# Recognition of an Acidic Surface on Streptothricin Acetyltransferase by a Nanobody

Carboxylates are well solvated, and a protein that covers them must compensate for the water they lose. This site on streptothricin acetyltransferase posed that problem by placing a run of acidic residues beside an exposed β-strand and several nonpolar side chains.

Target sequence: MITEMKAEHLKDIDKPSEPFEVIGKIIPRYENENWTFTELLYEAPYLKSYQDEEDEEDEEADCLEYIDNTDKIIYLYYQDDKCVGKVKLRKNWNRYAYIEDIAVCKDFRGQGIGSALINISIEWAKHKNLHGLMLETQDNNLIACKFYHNCGFKIGSVDTMLYANFENNFEKAVFWYLRF

Starting nanobody: EVQLLESGGGLVQPGGSLRLSCAASGFTFSSYAMSWVRQAPGKGPEWVSGIMRNGRITYYADSVQGRFTISRDNSKNTLYLQMNSLRAEDTAVYYCARLKRFRGGRKSYYFRIDSRGQGTLVTVSS

Folding the sequences together gives this model.
Amino acid sequence: MITEMKAEHLKDIDKPSEPFEVIGKIIPRYENENWTFTELLYEAPYLKSYQDEEDEEDEEADCLEYIDNTDKIIYLYYQDDKCVGKVKLRKNWNRYAYIEDIAVCKDFRGQGIGSALINISIEWAKHKNLHGLMLETQDNNLIACKFYHNCGFKIGSVDTMLYANFENNFEKAVFWYLRF
Amino acid sequence: EVQLLESGGGLVQPGGSLRLSCAASGFTFSSYAMSWVRQAPGKGPEWVSGIMRNGRITYYADSVQGRFTISRDNSKNTLYLQMNSLRAEDTAVYYCARLKRFRGGRKSYYFRIDSRGQGTLVTVSS
Repeated sequence: MITEMKAEHLKDIDKPSEPFEVIGKIIPRYENENWTFTELLYEAPYLKSYQDEEDEEDEEADCLEYIDNTDKIIYLYYQDDKCVGKVKLRKNWNRYAYIEDIAVCKDFRGQGIGSALINISIEWAKHKNLHGLMLETQDNNLIACKFYHNCGFKIGSVDTMLYANFENNFEKAVFWYLRF
Repeated sequence: EVQLLESGGGLVQPGGSLRLSCAASGFTFSSYAMSWVRQAPGKGPEWVSGIMRNGRITYYADSVQGRFTISRDNSKNTLYLQMNSLRAEDTAVYYCARLKRFRGGRKSYYFRIDSRGQGTLVTVSS
């Protein structure tokens, strides 16, 4: 069951993101005014996390802005009274809804929860008179890239320099769009 | 200089349990994420589990989720793997590994093996 996050749900959002294996990446190409991509599988996968134990961010405080806000929203997916998925959205200046975060608990993946969260995001964006969804993910998040592709998203751009100043400078930012 | 010494492997029947230990020396143990990696005969290495520096964040491969538990005791410089409900497919050499942490973007962190031990053999015979 998908519900809009209210103050009573704040206790359910402070769930650490699990590390995952980076098994490969997409290789985007731009030719003839069209983006395509192929897949590269790594021989030796490594681990990636969107959390670190030294990053003491207060996620509850950050999420307060999304309660009863006309330009921001969080949807939560509940199964058996357990929050197992979320999507965090904002109205973006370019008239897209920006997916700031989308996550499904590892044990509940493959059950259409991610697609349901995309569908409610489409409904919210249309209600706000926006023209589509957009998001950024890294090229080495292969599973996510394939998920967005299968949901009908297309690559709009690739930024090879956004992450260039970090220790691990081989990540490329890939911007995905779903236009209505 | 980095030493990782695995122990606790052996022969066990399907459904049984084993607890692996890894004694670490030659580096500041509490400053590194750690992992267990295994290699079955004729196969490449695969991740089993990982644990961050203070133990709050863990990782498990799908094949072991719910059956294996990683933990660490930073006061004893020791990494553990509790293996329950063992299956024939778990037969492998299990390696203790130290992970090097890289920051790859805004709140994006990578972990790669930079050292590992000699391994301990786990045989699950059916």

Residues are numbered sequentially along each chain, not by an antibody scheme. In the starting model, the binder's CDR2 met the target's acidic loop around Glu53, while CDR3 ran along the target strand from Tyr46 to Ser49. Each round applied replacements, chosen by a script, to the best design so far, the current lead. Binding was never measured; all structures and outcomes were computed predictions.

## Round 1: T58W/R101N

The binder's Thr58, in CDR2, grazed target Pro19, and its Arg101, in CDR3, formed a salt bridge with target Asp52. Following T58W/R101N, predicted binding was greatly reduced, and the starting design remained the lead.

The variant could not be placed reliably on the target. Either the bulky indole or the lost charge might have been responsible.

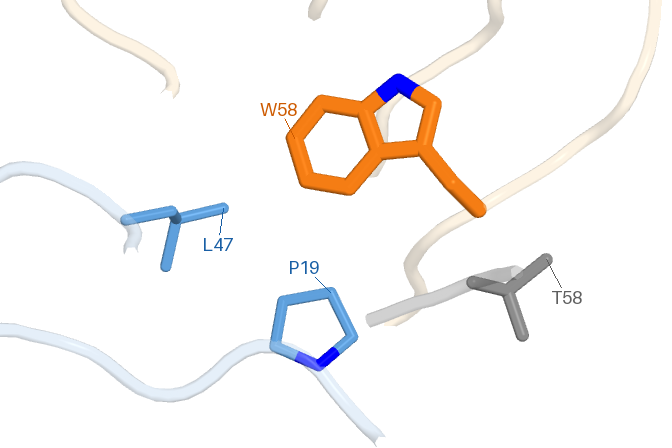
T58W is shown with target Pro19 and Leu47, the old side chain in gray, the new one in orange and target residues in blue. In every panel, a dashed line is a polar contact in that particular model; the text counts only contacts that most of the models share.

## Round 2: N54D/I57K

In CDR2, Asn54 and Ile57 both made backbone hydrogen bonds to target Glu53, and Ile57 also lay against target Pro19 and Gln51. As a variant of the current lead, N54D/I57K was a weaker binder in the prediction and was dropped.

No dependable complex emerged. An added carboxylate near Glu53 and the loss of branched nonpolar packing were both plausible costs.

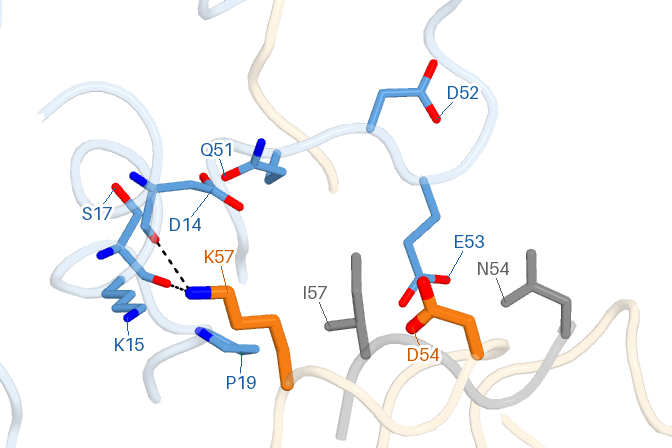
N54D/I57K is shown with target residues including Pro19, Gln51, Asp52 and Glu53.

## Round 3: R101N/Y109E

The binder's Arg101 paired with target Asp52. Tyr109, also in CDR3, rested on target Gln51 and Asp52, hydrogen-bonded to Asp55 and joined its backbone to that of Ser49. The R101N/Y109E change was roughly neutral for predicted binding and was not kept.

Asn101 made no lasting contact, and Glu109 retained only the backbone bond. Elsewhere, a new salt bridge from binder Arg106 to target Glu136 may have offset the losses.

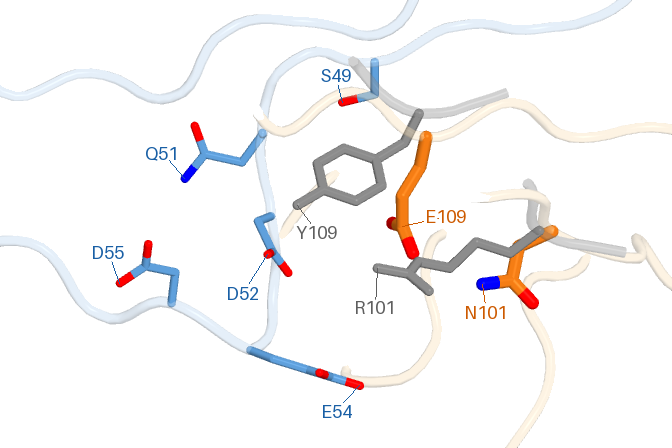
R101N/Y109E is shown with target Ser49, Gln51, Asp52, Glu54 and Asp55.

## Round 4: G105S

Gly105 of CDR3 lay at the fringe of target Tyr163, Phe166 and Glu171. When introduced into this binder, G105S had essentially no effect on modelled binding, and glycine stayed.

Ser105 settled against Tyr163, while binder Ser108 lost its hydrogen bond to Glu171, possibly an even exchange.

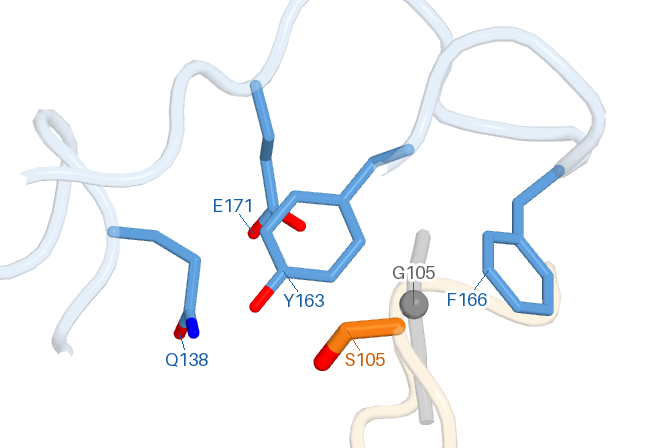
G105S is shown with target Gln138, Tyr163, Phe166 and Glu171.

## Round 5: N54K

The binder's Asn54 touched target Glu53 and bonded to it through the backbone. Following N54K, predicted binding was enhanced, and the variant became the current lead.

Lys54 made the same contacts, so these did not explain the gain. Longer-range attraction to the acidic loop was a likely contributor.

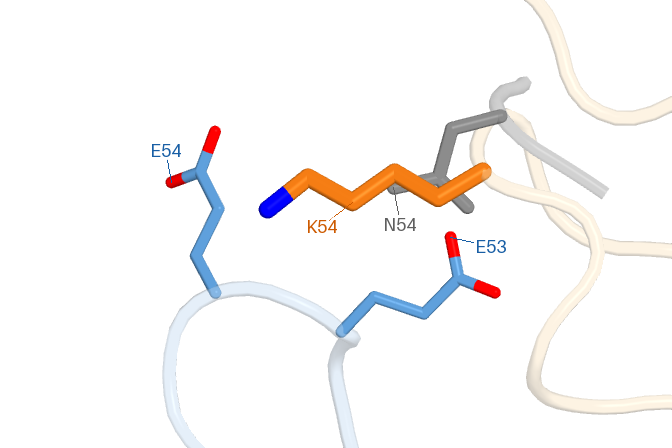
N54K is shown with target Glu53 and Glu54.

## Round 6: K54R/R101H

The binder's Lys54 lay against target Glu53, and its Arg101 still paired with target Asp52. The K54R/R101H variant was predicted to be a stronger binder than the current lead, and both replacements were carried forward.

Arg54 kept the Glu53 contacts and formed a salt bridge with target Glu54, which binder Arg53 relinquished. His101 had no persistent partner. The broad guanidinium group may have suited the clustered carboxylates, but neither replacement was tested alone.

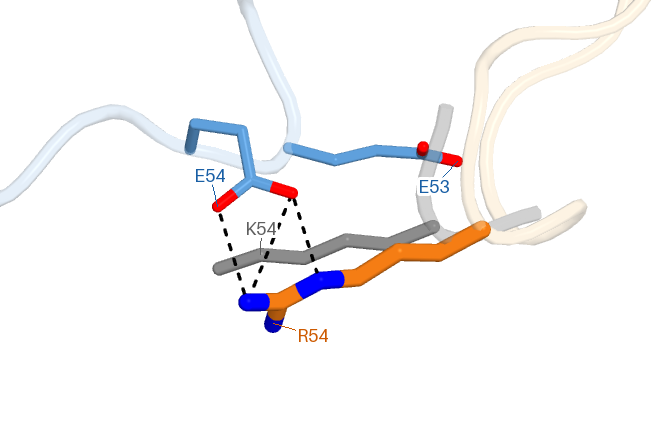
K54R is shown with target Glu53 and Glu54.

## Round 7: R54P

The binder's Arg54 engaged target Glu53 through its backbone and target Glu54 through its charge. The R54P change hurt predicted binding and was discarded.

Pro54 still touched Glu53 but made neither polar interaction, and binder Arg53 also lost its backbone bond to Glu53. Proline has no charge or amide hydrogen and restricts the backbone, which probably disturbed the loop's hold on that glutamate.

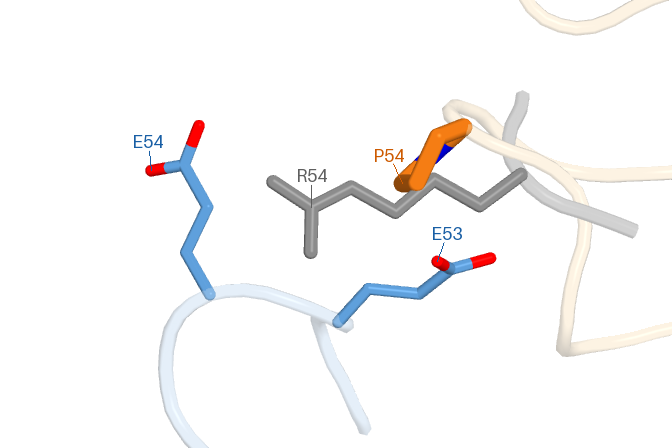
R54P is shown with target Glu53 and Glu54.

## Round 8: K107I

Lys107 of CDR3 formed salt bridges with target Glu57 and Glu59. When introduced into the current lead, K107I impaired computed binding, so lysine was retained.

Ile107 leaned on target Tyr50 instead. This nonpolar contact apparently did not repay the loss of charge pairing.

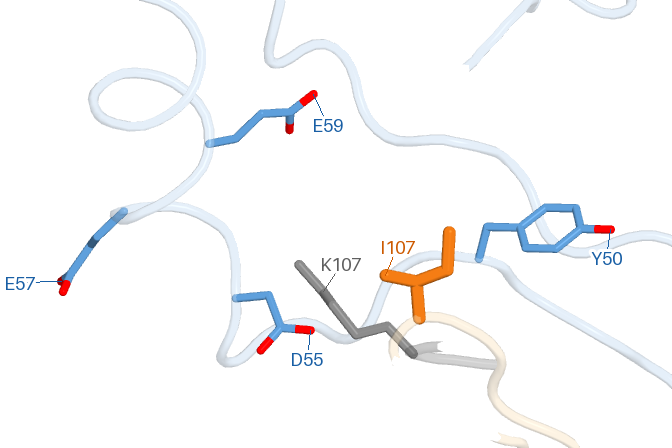
K107I is shown with target Tyr50, Asp55, Glu57 and Glu59.

## Round 9: Y109K

The binder's Tyr109 lay along target Tyr50, Gln51 and Asp52, with hydrogen bonds to Asp55 and the Ser49 backbone. Following Y109K, predicted binding was sharply reduced, and the lead was unchanged.

Lys109 kept the backbone bond and gained a salt bridge with Asp52. Loss of the ring was an insufficient explanation, since glutamate had been tolerated here alongside R101N. The ammonium group may have been costly to desolvate, although the contacts left the cause unsettled.

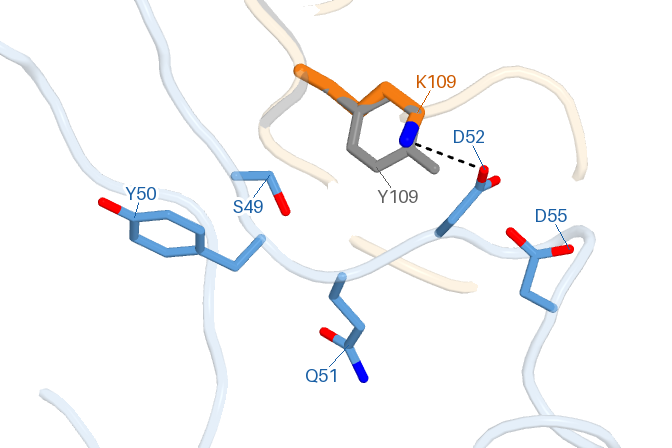
Y109K is shown with target Ser49, Tyr50, Gln51, Asp52 and Asp55.

## Round 10: Y110V/F111Y

In CDR3, Tyr110 contacted target Tyr46, Lys48 and Asn168 and hydrogen-bonded to Glu171, while Phe111 paired backbones with target Leu47. As a variant of the current lead, Y110V/F111Y was a stronger binder in the model and took its place.

Val110 still touched Tyr46 and Asn168. Tyr111 preserved the Leu47 contacts and added a hydrogen bond to target Asp52, and binder Arg103 gained a backbone bond to Asn168. Valine's preference for extended conformations or the new hydroxyl could have helped, but their contributions were not separated.

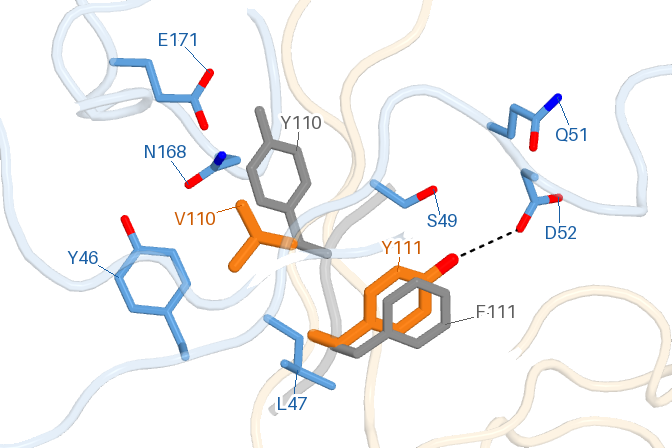
Y110V/F111Y is shown with target residues including Tyr46, Leu47, Asp52, Asn168 and Glu171.

## Round 11: R53G/G105I

The binder's Arg53 formed a salt bridge with target Asp52 and contacted Glu53 and Glu54, while its Gly105 brushed target Tyr163 and Phe166. The R53G/G105I change badly hurt predicted binding and was set aside.

Gly53 kept only a backbone bond to Glu53. Ile105 pressed against target Gln138, Tyr163 and Phe166, and binder Tyr109 lost contact with target Gln51 and Asp55. A less charged, more flexible CDR2 or crowding in CDR3 could have accounted for the decline.

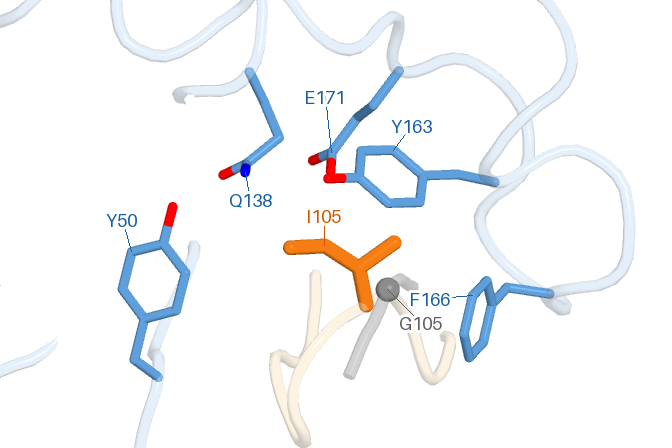
G105I is shown with target Tyr50, Gln138, Tyr163, Phe166 and Glu171.

## Round 12: Y59L/K107Q

Tyr59 of CDR2 covered target Pro19, Phe20, Glu21 and Leu47 and hydrogen-bonded to Glu21. Binder Lys107 paired with target Glu57. When introduced together, Y59L/K107Q severely impaired modelled binding, and neither was kept.

The prediction gave no trustworthy arrangement of the two proteins. Removing a broad aromatic contact, a salt bridge or both may have been the cause.

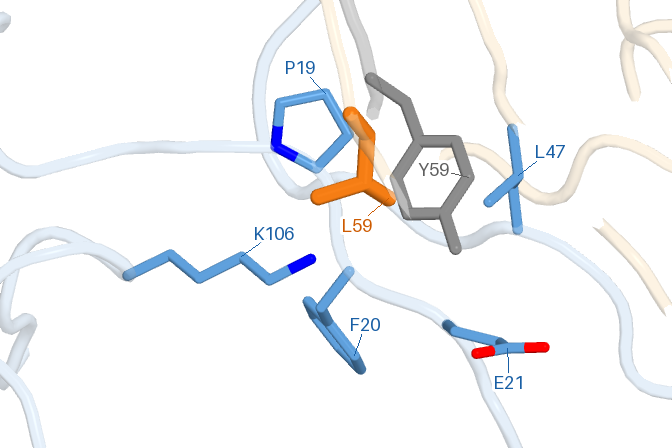
Y59L is shown with target Pro19, Phe20, Glu21, Leu47 and Lys106.

## Round 13: G105S

In the current lead, which now carried four replacements, Gly105 only skimmed target Tyr163 and Phe166. Following G105S, predicted binding was essentially unaltered, and the lead stood.

Ser105 hydrogen-bonded to target Gln138 and Glu171 and touched Tyr163. These bonds may merely have replaced comparable ones to water.

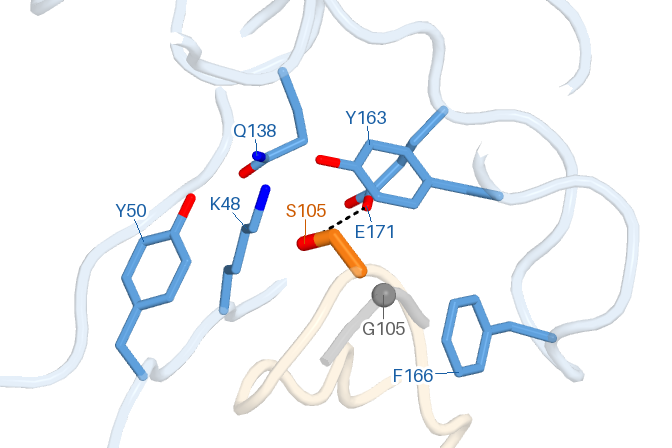
G105S is shown with target residues including Gln138, Tyr163, Phe166 and Glu171.

## Round 14: Y109T

The binder's Tyr109 still rested on target Gln51 and Asp52 and bonded to Asp55 and the Ser49 backbone. The Y109T variant was computed to be a stronger binder and became the current lead.

Thr109 kept only the backbone bond, while binder Arg106 gained a salt bridge with target Glu136 and both packing and a hydrogen bond with Tyr163. A small, β-branched residue may have supported strand pairing while letting CDR3 resettle. Arg106 had made similar contacts in round 3 without a net gain, so they were probably only part of the explanation.

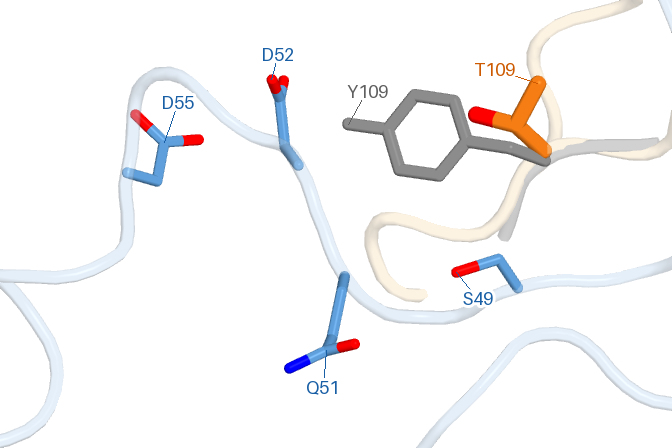
Y109T is shown with target Ser49, Gln51, Asp52 and Asp55.

## Round 15: R56S/G104D

Arg56 of CDR2 lay against target Glu53 and made a backbone bond to it, while Gly104 of CDR3 lightly touched target Phe166 and Asn168. The R56S/G104D change greatly hurt predicted binding and was not adopted.

Ser56 added a hydrogen bond to Glu53. Asp104 contacted Asn168 but sat close to the like charge of target Glu171. Repulsion there was a plausible cost, as was the loss of arginine's charge beside the acidic loop.

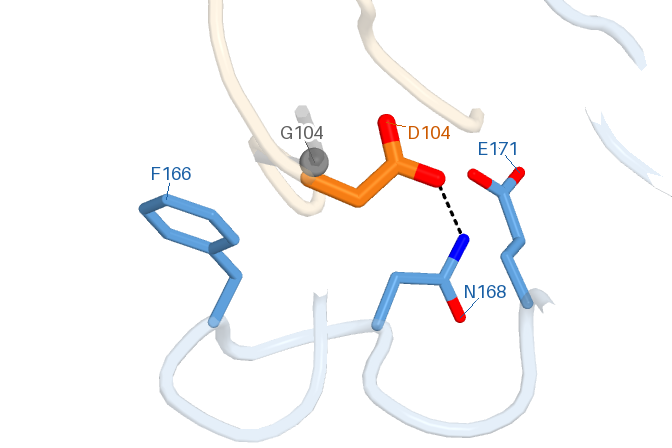
G104D is shown with target Phe166, Asn168 and Glu171.

## The resulting nanobody

The best design was the lead from round 14, N54R/R101H/Y109T/Y110V/F111Y. It was predicted to bind far better than the starting nanobody, and its interface was modelled with confidence.

Final sequence: EVQLLESGGGLVQPGGSLRLSCAASGFTFSSYAMSWVRQAPGKGPEWVSGIMRRGRITYYADSVQGRFTISRDNSKNTLYLQMNSLRAEDTAVYYCARLKHFRGGRKSTVYRIDSRGQGTLVTVSS

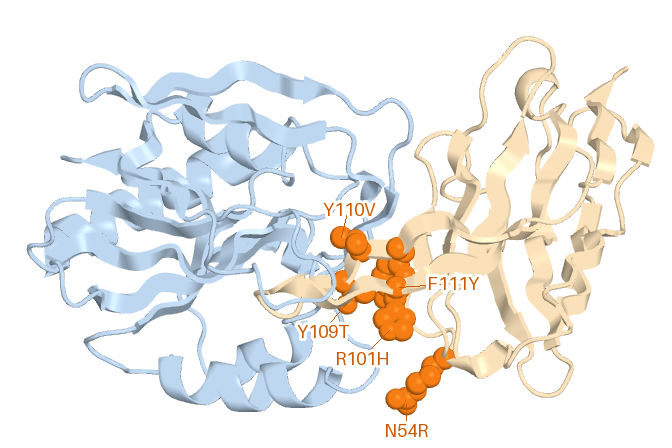
The final complex is shown with the target in pale blue, the binder in pale orange and the side chains that differ from the start as orange spheres.

## What this target wants from a binder

The predictions favored a CDR2 whose backbone, from position 53 to 57, surrounded target Glu53 with hydrogen bonds, with lysine or arginine at position 54. Beside it, binder Trp47, Ile57 and Tyr59 laid large nonpolar surfaces over the patch around target Pro19 and Leu47, and framework Asp62 paired with target Lys106.

In CDR3, the models favored backbone pairing from positions 109 and 111 to target Ser49 and Leu47, with threonine at 109 and valine and tyrosine together at 110 and 111. Binder Arg103 held the backbone of target Glu167 and Asn168, and Arg106 reached target Glu136. Lysine was preferred to isoleucine at 107, although its salt bridges were absent from the final model.

The predictions argued against proline at binder position 54 and lysine at 109. From paired replacements only, they also cautioned against aspartate at 54 or 104, bulk at 58 or 105, and the removal of Arg53, Arg56, Ile57 or Tyr59. Even on this acidic surface, positive charge was favored only at particular positions, and an extra hydrogen bond or salt bridge did not ensure stronger predicted binding.